# Fitting a nanobody to a sulfur carrier protein

The target is the sulfur carrier subunit of molybdopterin synthase from Alphaproteobacteria. The binding site spreads across a largely hydrophobic face of strands and loops, with two arginines at one edge. The binder is a 126-residue nanobody.

Target sequence: MRIRYFARIREQVGIAQEDVALPQNLSTIGDFVDWLEARGDNFARALADRNAVRVAVDQLHREHDEALDPKALEIALFPPMTGG

Starting nanobody: QVQLVESGGGPVEAGGSLRLSCAASGRTESLDLMAWFRQAPGKEREFLSVLNWKSGSPSIADSVKGRFTMSRDPAKITVYLQMNGLKPEDTAVYYCAALDFSFEEFRKHPEFYEDWGQGTQVTVSS

Predicted structure:
Amino acid sequence: MRIRYFARIREQVGIAQEDVALPQNLSTIGDFVDWLEARGDNFARALADRNAVRVAVDQLHREHDEALDPKALEIALFPPMTGG
Amino acid sequence: QVQLVESGGGPVEAGGSLRLSCAASGRTESLDLMAWFRQAPGKEREFLSVLNWKSGSPSIADSVKGRFTMSRDPAKITVYLQMNGLKPEDTAVYYCAALDFSFEEFRKHPEFYEDWGQGTQVTVSS
Repeated sequence: MRIRYFARIREQVGIAQEDVALPQNLSTIGDFVDWLEARGDNFARALADRNAVRVAVDQLHREHDEALDPKALEIALFPPMTGG
Repeated sequence: QVQLVESGGGPVEAGGSLRLSCAASGRTESLDLMAWFRQAPGKEREFLSVLNWKSGSPSIADSVKGRFTMSRDPAKITVYLQMNGLKPEDTAVYYCAALDFSFEEFRKHPEFYEDWGQGTQVTVSS
């Protein structure tokens, strides 16, 4: 599964993308964000404000309380749009 | 990564027309979005147009709708910006941008585009 990081989140995480094997038992998008946040200080800073973290699963926007599709191929993290 | 090269800029009199080209090369198999932006001196980059590479359906900014059109040539992996009825306020550097991610909320926002051309100058004299 691929994770993409965009804009300010990419800058704070320090990479544009990575391929990962997800841990079992991630139920929601929020659980996935929690798992990412725990990976290190750069992730913790990038993802600390959940209102400033938007998520798209296979290019469809998802809320943090929605179920994580176990067949997802790509998850993108990005900030809310600036100015517009 | 995709390399982008703009061409077709230059001086033109008000009321005139120009056709800009942006040729893409490199890892083009995953192209999703191609877009045109411009930047006038002292101003922020302004969205002009975008298309999904797979479908070729363009969207045009309201500020230039009716004067500018966007198209593509899949065989040359090239997009075009046809600019008609040019005005002195159209004077700017015109940029081509590309993204391997098709997401509606990114289309008009330059901060999400990952590949950029070096730009081509358009100068419209009165």

Every structure and binding outcome here is computed rather than measured. Numbering runs sequentially along each chain, with no antibody scheme. Below, residues numbered 99 and above belong to the binder's CDR3 loop, and lower numbers belong to the target.

At the start, the binder's Phe101, Phe103, Phe106 and Phe112 cover the face around the target's Phe6, Phe78 and Met81. Asp100 forms a salt bridge with Arg4, and Glu114 pairs with both Arg4 and Arg10. Each variant is made from, and compared with, the best design so far, called the reference.

## CDR3 over the hydrophobic face

Is Ser102Leu a gain-of-affinity mutation? Yes, predicted affinity improves, and this variant becomes the reference. Serine and leucine both just graze the target's Gln59, so direct contact explains little. Elsewhere, Glu114 now rests against Phe6, which may reflect a small adjustment of the loop.

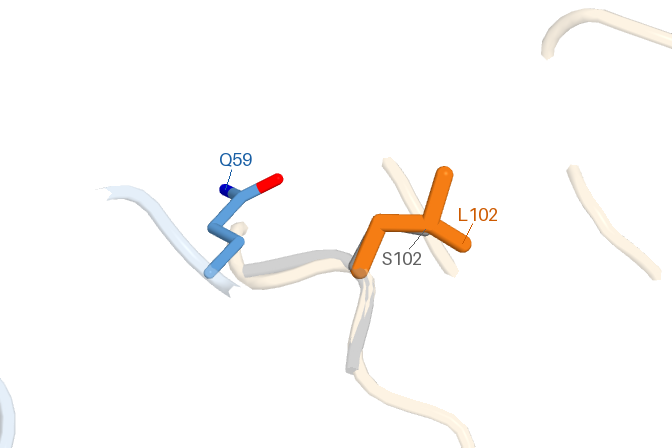
Ser102Leu beside the target's Gln59, with the old side chain in gray, the new one in orange and target residues in blue. Only one of the repeated predictions is pictured each time, with dashes for its possible hydrogen bonds; only those that persist from model to model count as bonds in the text.

Is Phe103Ala+Phe106Ile an improvement over the reference? No, it is predicted to be a large step backward. Phe103 lies against Ala56, Gln59, Leu60, His61 and Phe78, while Phe106 covers Phe6 and Phe78. With both rings gone, the binder cannot be placed reliably. Smaller side chains probably leave this surface unfilled, though the two effects cannot be separated.

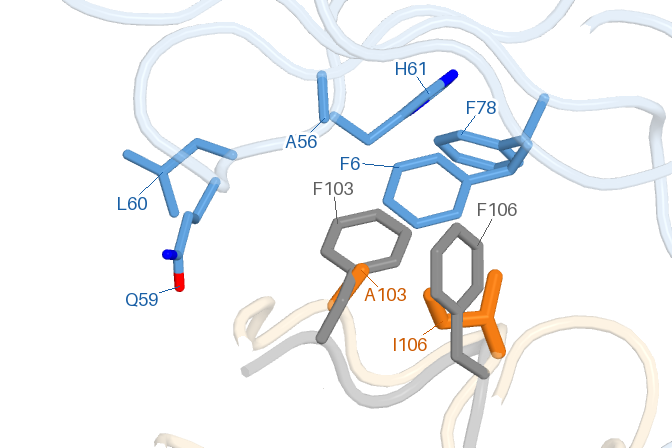
Phe103Ala+Phe106Ile near the target's Phe6, Gln59, His61 and Phe78.

Does Phe106Arg+Phe112Asn damage binding? It does: predicted binding suffers badly. The original rings share the target's Phe6, and Phe112 also reaches Ala7, Pro79 and Met81. The variant has no dependable binding pose, plausibly because charged and polar groups are costly to bury against such nonpolar partners.

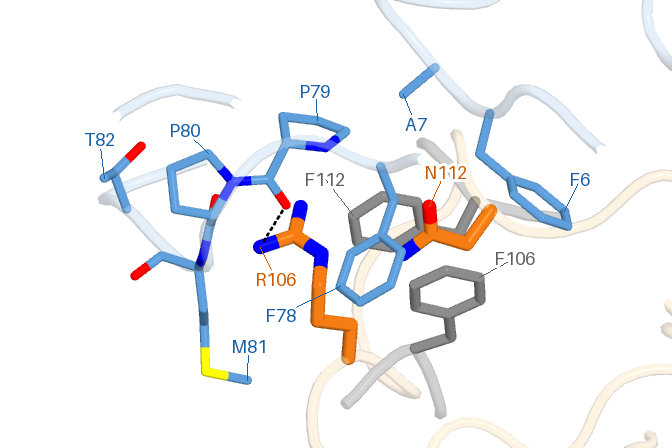
Phe106Arg+Phe112Asn near the target's Phe6, Ala7, Phe78 and Met81.

If you tried Glu105Leu, what would you anticipate? Essentially no change in predicted binding. Leucine keeps glutamate's contact with Met81 and adds His61, while Glu111 gains a hydrogen bond to the Thr82 backbone. These additions bring no clear benefit, and the reference stays.

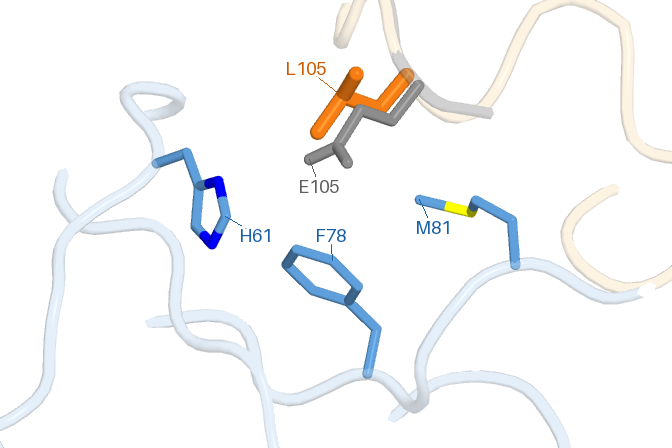
Glu105Leu beside the target's His61, Phe78 and Met81.

## Around the target's Gln59 and Phe6

Is Leu102Thr going to bind worse? Yes, it is predicted to, so leucine stays. Threonine brushes Gln59 just as leucine does, but Glu114 loses its contact with Phe6. Both small hydroxyl-bearing residues tried here trail leucine, perhaps because leucine better supports the loop's shape.

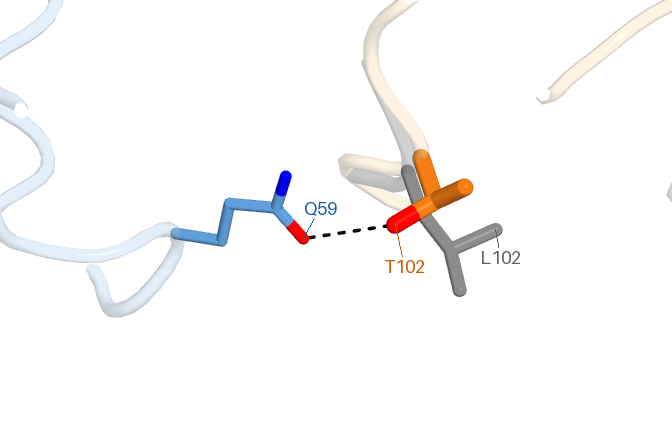
Leu102Thr beside the target's Gln59.

How would you tag Phe101Tyr+Glu105Leu: better, worse or tie? Better, by prediction, and both mutations enter the reference. Tyr101 keeps the ring's contacts with Phe6, Gln59 and Ala76 but gives up Glu74. Leu105 again adds His61, and Glu111 again bonds to the Thr82 backbone. Since Glu105Leu alone is neutral, the gain likely comes from tyrosine, alone or together with leucine. No new contact of the tyrosine explains it.

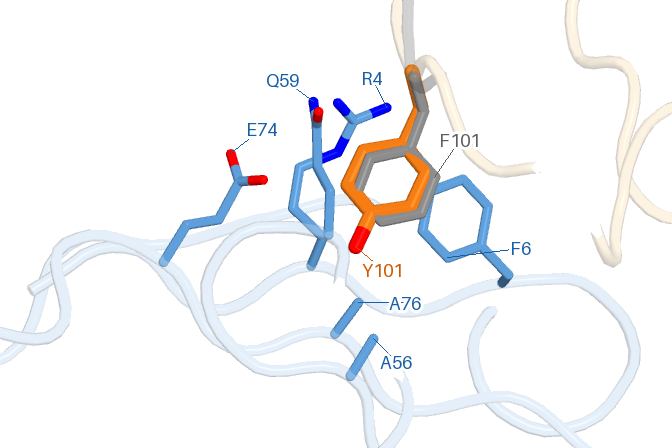
Phe101Tyr near the target's Phe6, Gln59, Glu74 and Ala76.

Does Leu99Val+Tyr101Phe gain affinity? No, predicted affinity falls sharply. Valine, like leucine, only skims Phe6. Phe101 recovers Glu74, while Phe106 loses Met81. Undoing the tyrosine probably accounts for part of the drop, but its size suggests that the shorter, branched valine also unsettles the loop.

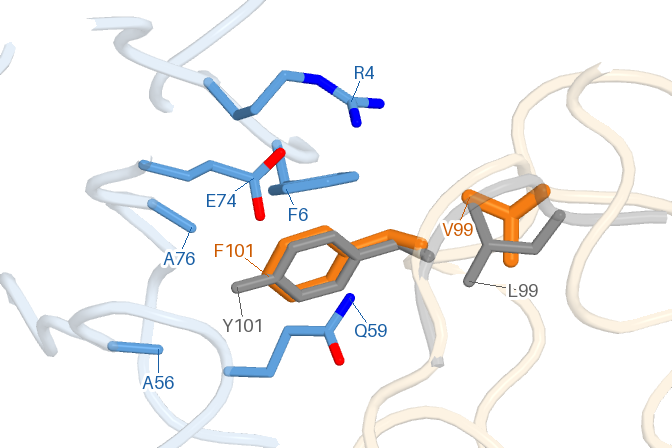
Leu99Val+Tyr101Phe near the target's Phe6, Gln59, Glu74 and Ala76.

Does Phe103Gln+Phe112Tyr improve on the reference? No, the prediction is a major setback. Gln103 keeps only faint contact with Ala56, Gln59 and His61. Tyr112 trades Phe6 for Phe78 and forms hydrogen bonds to the backbone of Pro79 and Met81, while Phe106 loses Met81. The lost packing at 103 is a likely cause, but the tyrosine's own effect is unknown.

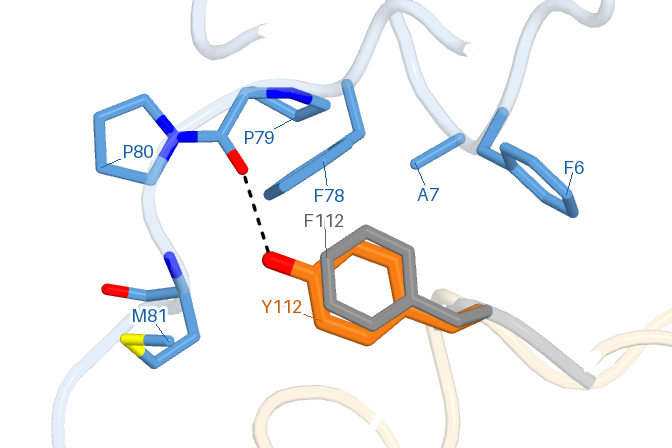
Phe112Tyr near the target's Phe6, Phe78, Pro79 and Met81.

## The end of CDR3 and the target's arginines

Does Lys108Arg harm binding? It doesn't: predicted binding is stable, and the reference keeps its lysine. Neither side chain makes lasting contact with the target, and both are positive, so the interface presumably sees little difference.

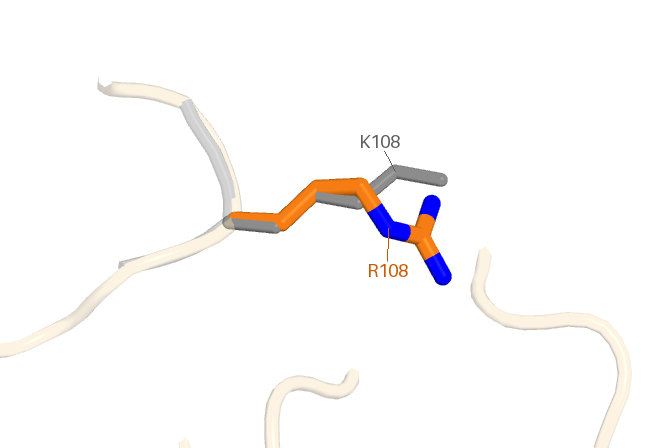
Lys108Arg, with no target residue close enough to be drawn.

What would you expect from Glu114Trp? A decline in predicted binding, so glutamate stays. Its salt bridges with Arg4 and Arg10 give way to tryptophan packing against Phe6, Arg10 and Ala16, and Phe112 loses Phe6. At this positively charged edge, a large ring seems a poor exchange for a complementary charge.

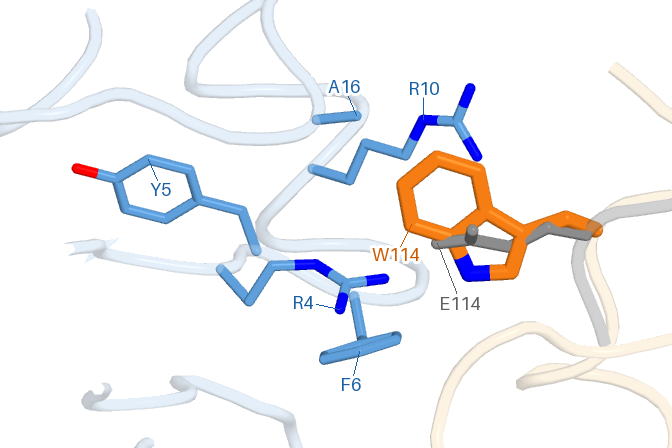
Glu114Trp near the target's Arg4, Phe6, Arg10 and Ala16.

## From the target's strands to its Met81 loop

Will Phe103Asn bind worse? Yes, far worse in the prediction. The ring's broad contact, from Ala56 through His61 and across to Phe78, shrinks to a light touch on Phe78. Leu105 loses His61 and Phe106 loses Met81, although Tyr101 picks up Glu74. This single mutation shows that Phe103 matters in its own right, probably both filling its site and positioning its neighbors.

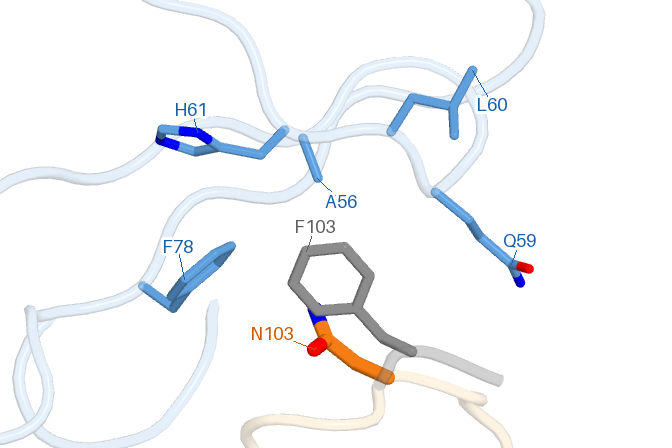
Phe103Asn near the target's Ala56, Gln59, Leu60, His61 and Phe78.

Is Tyr101Thr+Phe106Asp better, worse or a tie? Predicted binding is much worse. Tyr101 normally covers Phe6, Gln59 and Ala76, and Phe106 covers Phe6, Phe78 and Met81. Without them, no trustworthy pose emerges. Removing two rings from Phe6 and putting a charge on a nonpolar patch could both contribute.

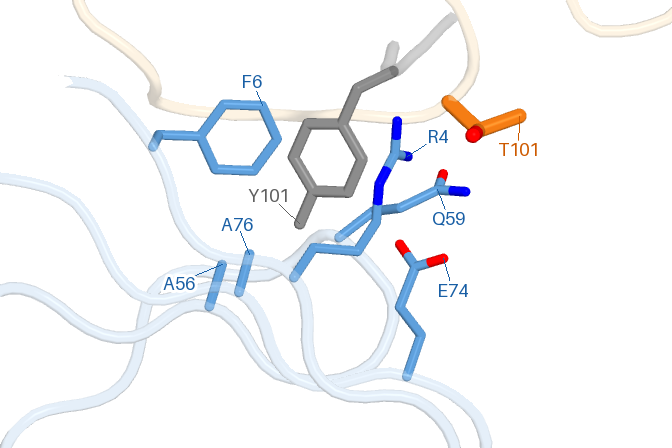
Tyr101Thr near the target's Phe6, Gln59 and Ala76.

Does Leu105Gln+Phe112Leu raise affinity? No, it greatly reduces predicted affinity. Gln105 leaves His61 and Met81 and just grazes Phe78. Leu112 holds Phe6 and Met81 but no longer reaches Ala7 or Pro79. Phe106 loses Met81 and Glu111 loses its hydrogen bonds to Thr82, while Tyr101 gains Glu74. Since 105 tolerates both glutamate and leucine, the missing ring at 112 is the likelier cause, though it is not tested alone.

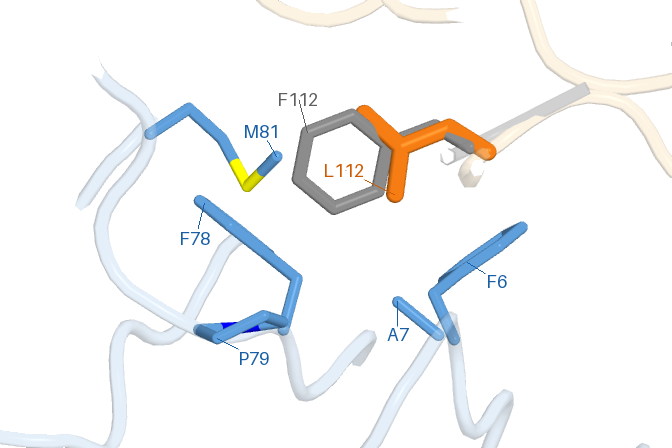
Phe112Leu near the target's Phe6, Ala7, Pro79 and Met81.

Is Arg107Glu an improvement over the reference? Yes, a predicted improvement, and it is carried forward. Neither residue touches the target consistently, so contacts do not explain the gain. Reversing the charge might alter the loop's conformation or its longer-range electrostatics.

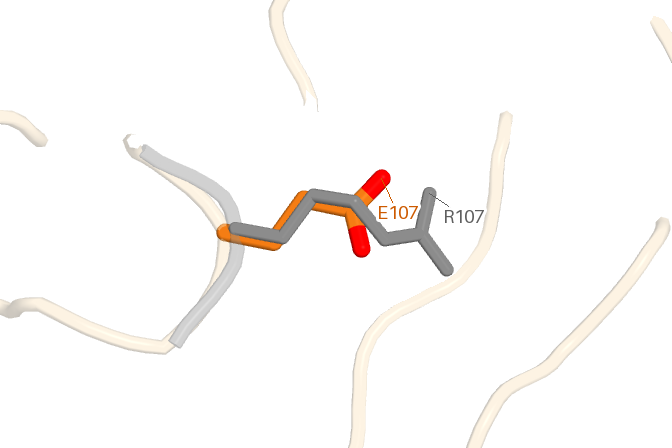
Arg107Glu, with no target residue close enough to be drawn.

Does Tyr101Asp damage binding? It does, severely, according to the prediction. Once the ring against Phe6, Gln59 and Ala76 is gone, the binder has no reliable placement. Aspartate is probably too small and polar for this spot, and the target's nearby Glu74 may repel it.

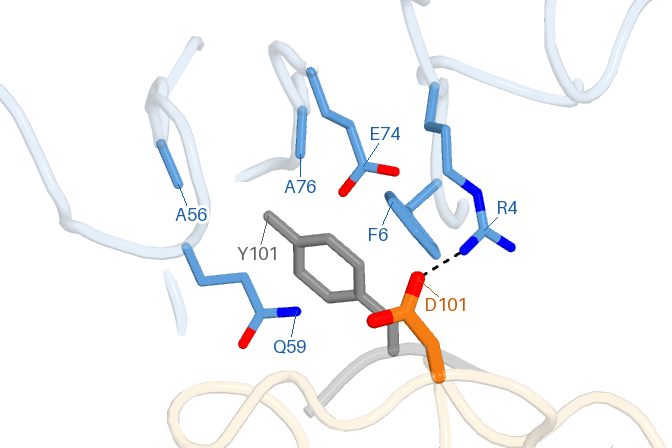
Tyr101Asp near the target's Phe6, Gln59, Glu74 and Ala76.

What outcome would you anticipate for Glu111Tyr? A steep decline in predicted binding. In the current reference, glutamate only brushes Ala7, Met81 and Thr82. Tyrosine makes a hydrogen bond to the Thr82 backbone, but Phe106 loses Met81. The bulky ring may disturb neighboring packing by more than one hydrogen bond can repay.

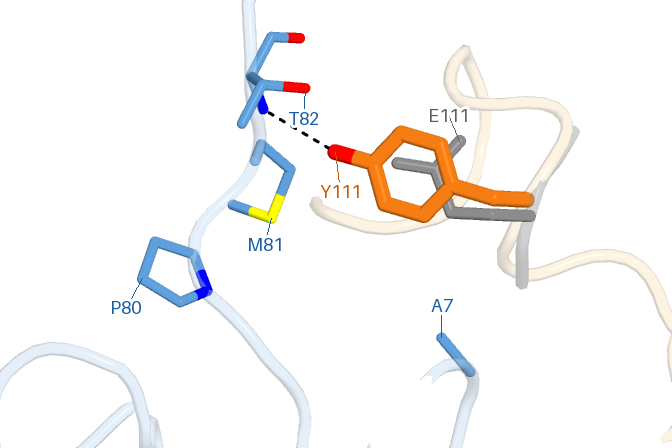
Glu111Tyr near the target's Ala7, Met81 and Thr82.

Is Phe106Tyr+Phe112Glu going to bind worse? Yes, it is predicted to bind far worse. The two phenylalanines together cover Phe6, Ala7, Phe78, Pro79 and Met81, and the variant cannot be positioned with confidence. A charge at 112 looks more disruptive than a hydroxyl at 106, but the pair does not separate them.

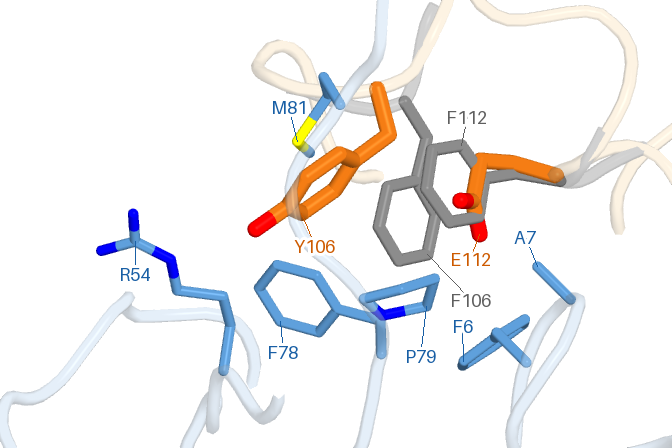
Phe106Tyr+Phe112Glu, laid onto the earlier design's pose, near the target's Phe6, Phe78, Pro79 and Met81.

## The whole interface

The best design carries Phe101Tyr+Ser102Leu+Glu105Leu+Arg107Glu. It is predicted to bind far better than the starting nanobody, and its modelled interface is confident.

Final nanobody: QVQLVESGGGPVEAGGSLRLSCAASGRTESLDLMAWFRQAPGKEREFLSVLNWKSGSPSIADSVKGRFTMSRDPAKITVYLQMNGLKPEDTAVYYCAALDYLFELFEKHPEFYEDWGQGTQVTVSS

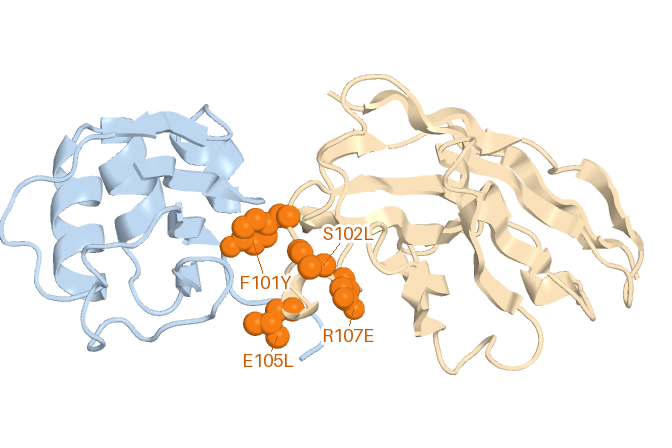
The final complex, with the target in pale blue, the binder in pale orange and side chains that differ from the start as orange spheres.

The predictions favor a cluster of aromatic binder residues over the target's hydrophobic face. Tyr101 covers Phe6, Gln59 and Ala76, and Phe103 spans Ala56, Gln59, Leu60, His61 and Phe78. Single mutations support the need for both. Phe106 and Phe112 share Phe6 and Met81, and every variant replacing either fares badly, although each includes a second mutation.

At the charged edge, the predictions favor keeping Glu114 against Arg4 and Arg10, alongside the untested Asp100. Away from the main contacts, they prefer leucine at 102 and glutamate at 107 and 111, and probably leucine at 99. Leucine suits 105, and 108 accepts lysine or arginine.

The changes to avoid are small or polar replacements for the central rings, and bulky aromatics at 111 or 114. An added hydrogen bond or contact is no promise of better predicted binding, especially when existing packing or salt bridges are lost with it.